# Minibinder recognition of a Fic family protein

The target was a Fic family protein from Conchiformibius steedae, represented by a sequence that may be a single domain of it.

Target sequence: MMHPVELAAEMHERLVTIHPFIDGNGRTARLVMNLILLRNGYPITILDSENDKRLAYYDSLELAQTGKDSNKIQFKLFIANNVKHWLFVYLNLLAPNGNPDVQHKGYYFFKRIETLIQP

The starting design was a 79-residue minibinder with three helices: MDEELQELFFEIQALRAMQRFIQLLVNGELSDEYMDKFFRKYAKEYRKYREKQPEVVNKALARIEAEFGDIFERAERRS

The site was largely helical. One stretch of the target, from I73 to L94, presented nonpolar side chains around the charged K84, while another, from V102 to I117, was rich in aromatic residues and lysines. The N-terminus and the loop containing G41 and Y42 bordered the site.

All structures and effects on binding described here were computed with a model, and none was measured. Each variant was built on the working design, the best one so far, and compared with it. Substitutions always refer to the binder.

## 1. F9H

Binder F9, in the first helix, lay against target H3, V5 and E6. With histidine in its place, the design was predicted to bind worse. The model found no reliable arrangement of the complex, so new contacts could not be assigned. A more polar ring may have been a poor cover for V5 and the nonpolar parts of its neighbors.

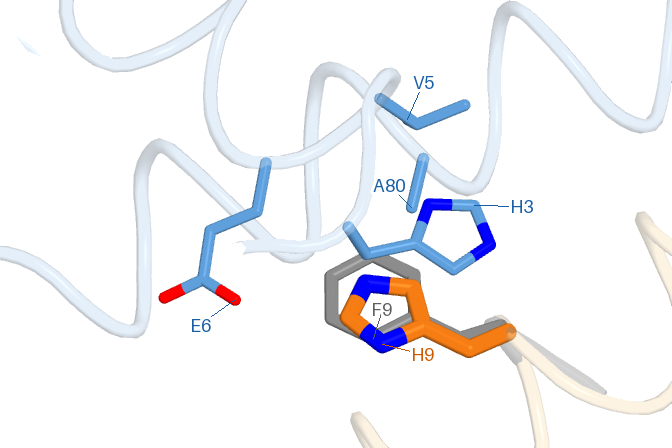
F9H beside target H3, V5, E6 and A80, with the old side chain in gray, the new one in orange and target residues in blue. Dashes in these pictures mark polar contacts in a single prediction; the text counts only contacts that most of the models share.

## 2. E11D/R50Y

Binder E11, in the first helix, formed a salt bridge with target K84. R50, in the second, rested on target I117 and hydrogen-bonded to its backbone. The variant came out behind in the prediction, with its placement on the target uncertain. Aspartate has less reach than glutamate, and tyrosine lacks arginine's flexible hydrogen-bonding arm, so either substitution could have been responsible.

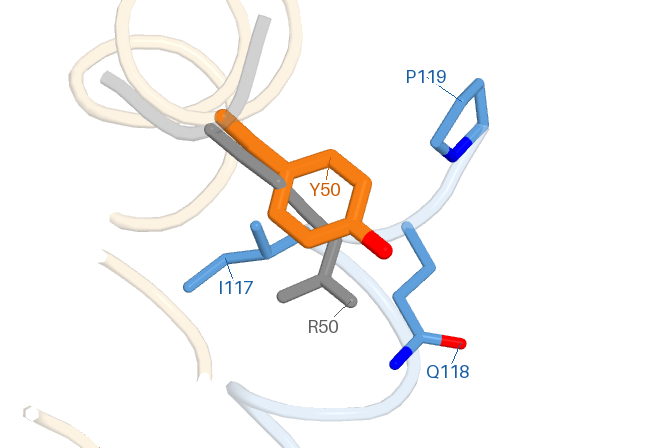
R50Y with target I117, Q118 and P119.

## 3. R16K

Binder R16, in the first helix, lay across target G41 and Y42 and hydrogen-bonded to the backbone of N40. Lysine left the predicted affinity essentially unchanged and was not adopted. It reproduced these contacts, suggesting that a long side chain ending in a positive hydrogen-bond donor was enough for this loop.

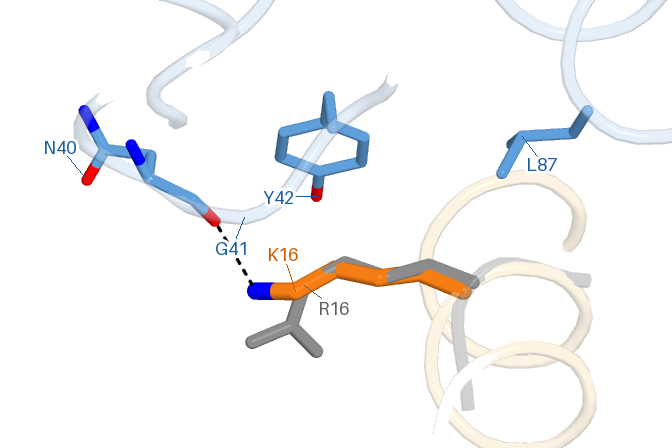
R16K with target N40, G41, Y42 and L87.

## 4. A14F

Binder A14, also in the first helix, only grazed target F109. Phenylalanine was expected to enhance affinity greatly, and the variant became the working design.

The new ring packed against target F109, F110 and I113, probably burying a hydrophobic patch that alanine's methyl group could not reach. Contacts shifted along the helix as well: binder L8 gained target L77, while binder Q13 lost its hydrogen bond to target H3.

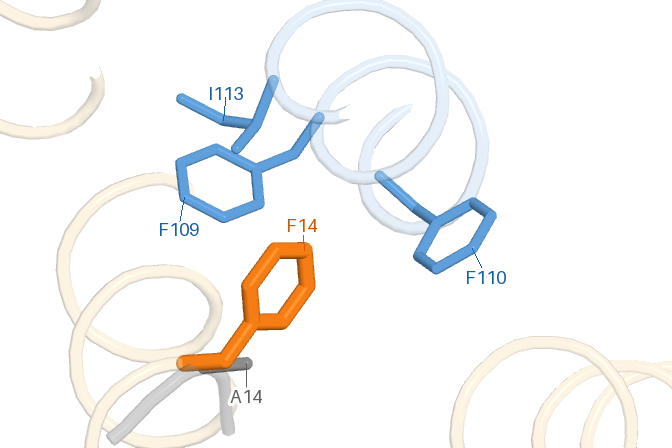
A14F with target F109, F110 and I113.

## 5. E65R

In the third helix, binder E65 touched target F110 and sat near the like-charged E114. Reversing its charge made no clear difference to the score, so glutamate stayed. Arginine kept the F110 contact and formed a salt bridge with E114, but it also approached target K111. With both charges nearby on the target, one repulsion may simply have replaced another.

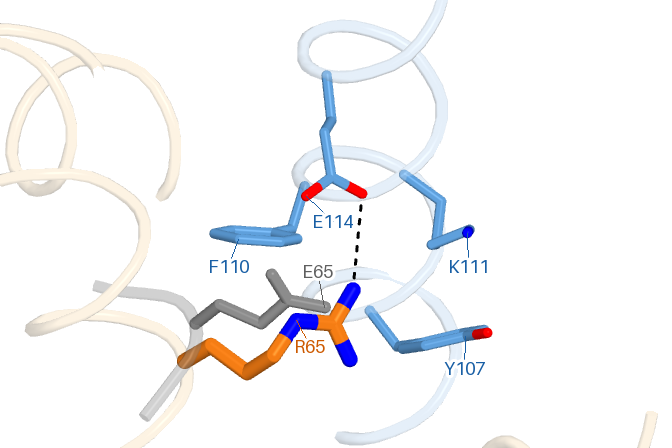
E65R with target Y107, F110, K111 and E114.

## 6. I71L

Binder I71, late in the third helix, had no consistent target contact in the working design. The leucine variant was predicted to bind about equally well and was set aside. Leucine merely brushed target N92 and Q103, probably burying too little surface to matter.

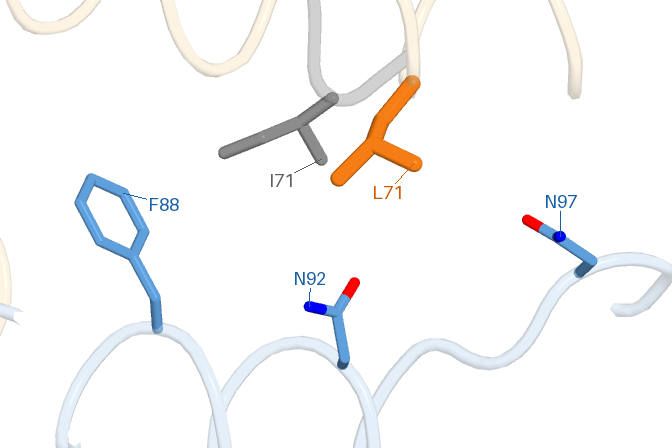
I71L with target F88, N92 and N97.

## 7. F21T/E65M

Binder F21, in the first helix, covered target K105, Y108 and F109, while E65 lay on target F110 near E114. The modelled interaction became weaker, and neither substitution was kept.

Threonine retained only F109, whereas methionine extended from F110 to I113 and I117. Binder F14 also lost its packing against target F109 and F110. Removing one ring and displacing another could explain the decline, although the shares of the two substitutions could not be separated.

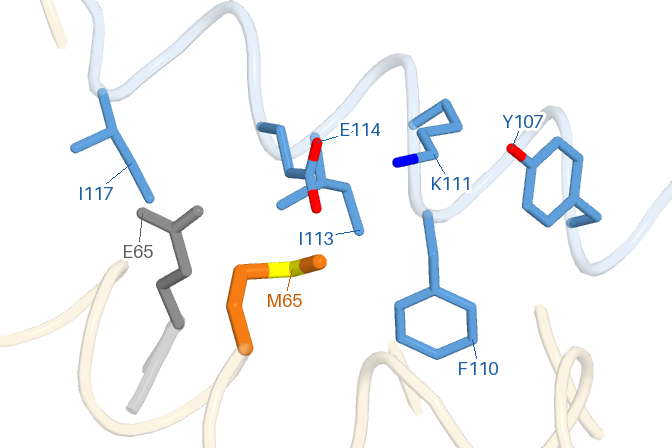
E65M with target Y107, F110, K111, I113, E114 and I117.

## 8. D2N/R16K

Binder D2, in the N-terminal loop, touched target I73. R16 packed on target G41 and Y42 and now hydrogen-bonded to the backbones of both N40 and G41. The variant finished level in the prediction, leaving the working design in place. Asparagine still touched I73, and lysine preserved the packing and the N40 bond. Neither the charge at binder position 2 nor the bond to target G41 appeared essential.

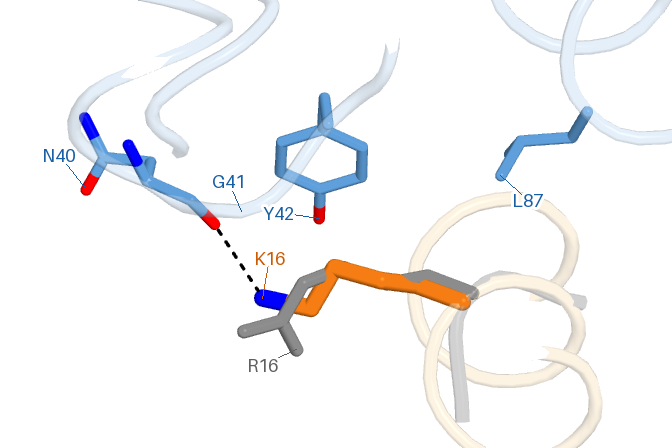
R16K with target N40, G41, Y42 and L87.

## 9. F9L

Binder F9 by now contacted target A80 as well as H3, V5 and E6. Leucine was neither superior nor inferior by the score, and phenylalanine was retained. The smaller residue gave up A80 but kept the other contacts, and its backbone hydrogen-bonded to H3. Together with the histidine result, this suggested that nonpolar character mattered more here than an aromatic ring.

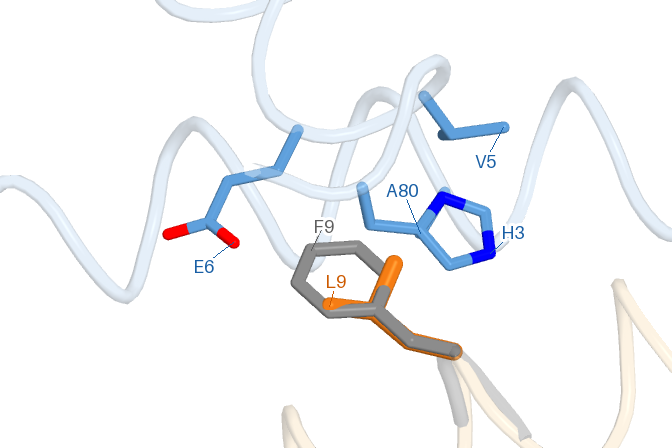
F9L with target H3, V5, E6 and A80.

## 10. L25V

Binder L25, toward the end of the first helix, leaned on target K105. Shortening it to valine had no appreciable effect on predicted binding, and the substitution was dropped. Valine still reached K105, so a modest nonpolar side chain seemed sufficient.

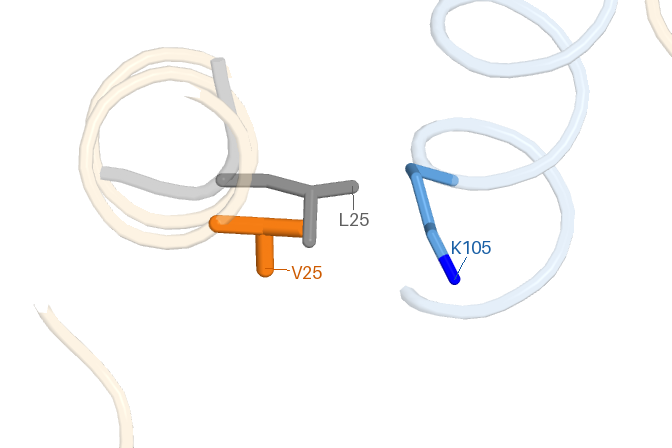
L25V with target K105.

## 11. F39I/D70E

Binder F39, in the second helix, packed against target Y108, F109, R112, I113 and L116. D70, in the third, made no persistent contact. This pair came out ahead in the prediction, and both substitutions entered the working design.

Isoleucine kept all but L116, while E70 still had no regular partner. Nearby, binder D32 gained a salt bridge and M35 a packing contact with target K105, and binder D36 hydrogen-bonded to target Y108. A smaller residue at position 39 may have let the second helix settle differently, and glutamate generally favors helices more than aspartate does. Neither substitution was tested alone, so neither could be credited.

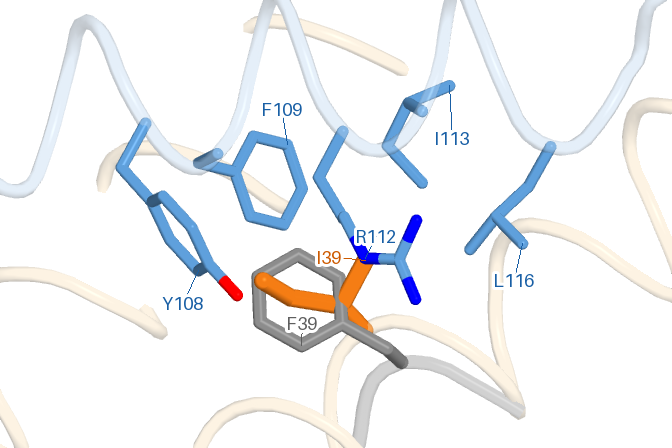
F39I with target Y108, F109, R112, I113 and L116.

## 12. I71L

In the updated working design, binder I71 packed against target Q103. Leucine again left the modelled interaction about as strong as before and was not retained. It made only glancing contact with target N92 and Q103, consistent with a position that did little to distinguish the two isomers.

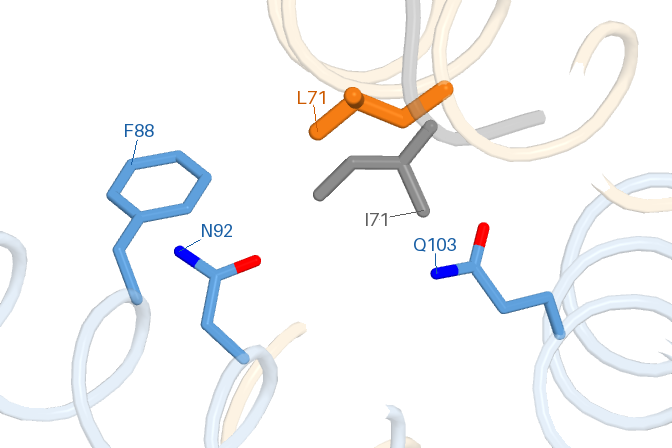
I71L with target F88, N92 and Q103.

## 13. F21W/R47V

Binder F21 lay on target K105 and F109. R47, in the second helix, touched target I117 and hydrogen-bonded to the backbone of L116. Expected affinity hardly moved, and the working design stood.

Tryptophan added target Y108, while valine kept I117 but could not supply the hydrogen bond. The links from binder D32 and M35 to target K105, and from binder D36 to target Y108, also disappeared. Gains and losses may have offset each other.

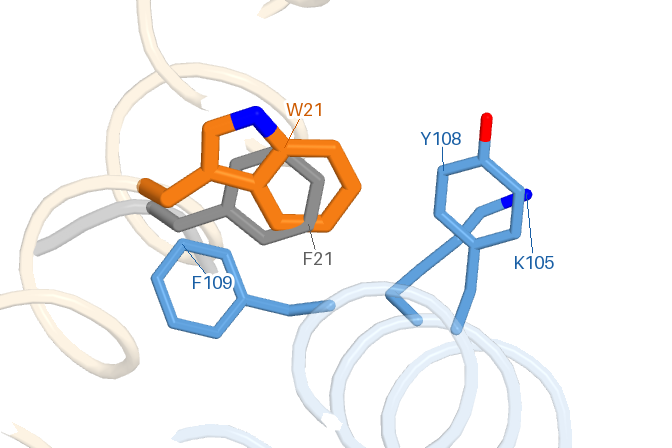
F21W with target K105, Y108 and F109.

## 14. I22M

Binder I22, in the first helix, contacted target L94 and G106. Methionine tied with it in the prediction and was not carried forward. The longer chain additionally reached target V102, but that contact brought no evident benefit, perhaps because a flexible side chain costs more to immobilize.

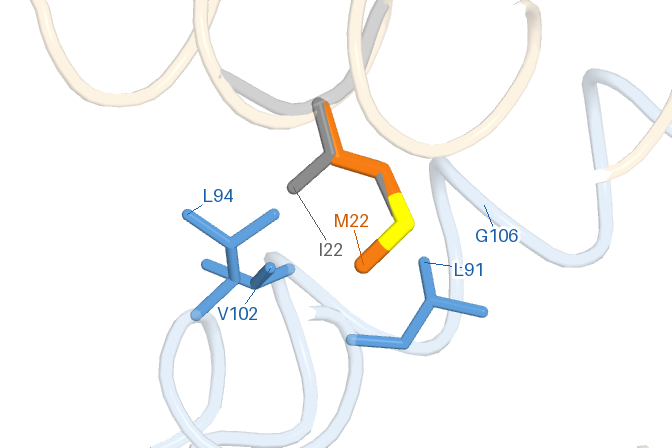
I22M with target L91, L94, V102 and G106.

## 15. F14M/R47Y

Binder F14 covered target F109, F110 and I113, and R47 held its contact with target I117 and its bond to the L116 backbone. The variant was inferior by the score and was discarded.

Methionine reached only I113, and tyrosine scarcely met I117 and lost the hydrogen bond. Given the large effect of A14F, uncovering the target's phenylalanines was a plausible cause, though R47Y may also have contributed.

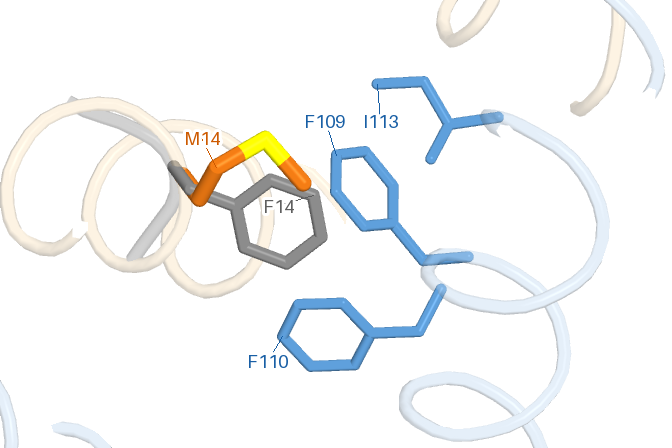
F14M with target F109, F110 and I113.

## 16. E73P

Binder E73, in the loop after the third helix, had no stable contact with the target. With proline there, the design was predicted to bind better, and it became the working design.

P73 packed against target N92, and its backbone hydrogen-bonded to Q103. Proline restricts the backbone and may have held the loop in a shape suited to these contacts. Elsewhere, binder E65 gained a hydrogen bond to target Y107, while binder D32 lost its salt bridge to target K105 and binder D36 its bond to target Y108.

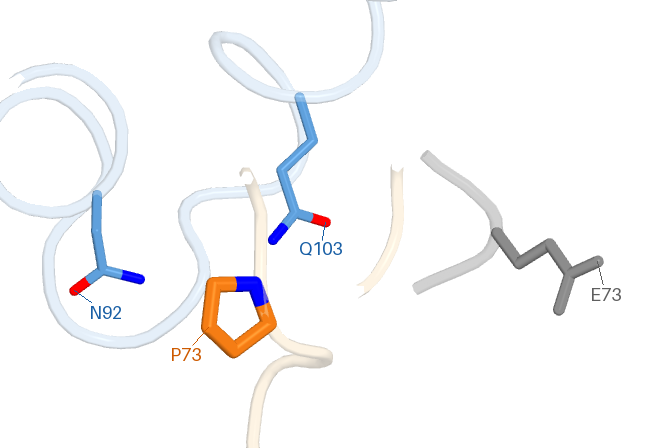
E73P with target N92 and Q103, the old binder superimposed on the new pose.

## The resulting design

The best design carried A14F/F39I/D70E/E73P. It was predicted to bind far better than the starting design, and its interface was modelled with confidence.

Final sequence: MDEELQELFFEIQFLRAMQRFIQLLVNGELSDEYMDKFIRKYAKEYRKYREKQPEVVNKALARIEAEFGEIFPRAERRS

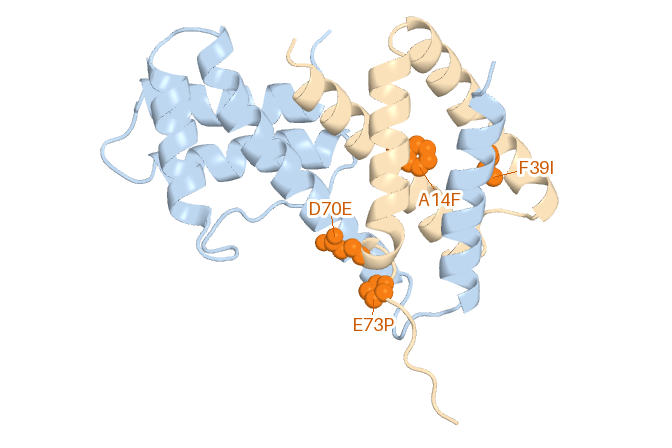
The whole final complex, with the target in pale blue, the binder in pale orange and side chains that differ from the start as orange spheres.

## What the predictions favored

Above all, the predictions favored a large aromatic residue at binder position 14, covering target F109, F110 and I113. Binder M18, F21 and I39 surrounded target F109, while binder L5, L8, I12 and L15 formed a nonpolar ridge along the target helix spanning K76 to F88, although that ridge was never varied. Position 9 accepted phenylalanine or leucine, and the conservative hydrophobic exchanges at 22, 25 and 71 made little difference. Isoleucine at 39 with glutamate at 70 was favored as a pair, as was proline alone at 73.

Long polar side chains completed the modelled interface. Binder E11 and E67 paired with target K84, arginine or lysine at 16 bonded to the backbone of the target's N40–Y42 loop, and binder R47 and R50 met the target's C-terminus.

The predictions argued against histidine at binder position 9 and against alanine at 14. They also disfavored E11D/R50Y, F21T/E65M and F14M/R47Y, each judged only as a pair. Reversing the charge at binder position 65, between oppositely charged target residues, offered no predicted advantage.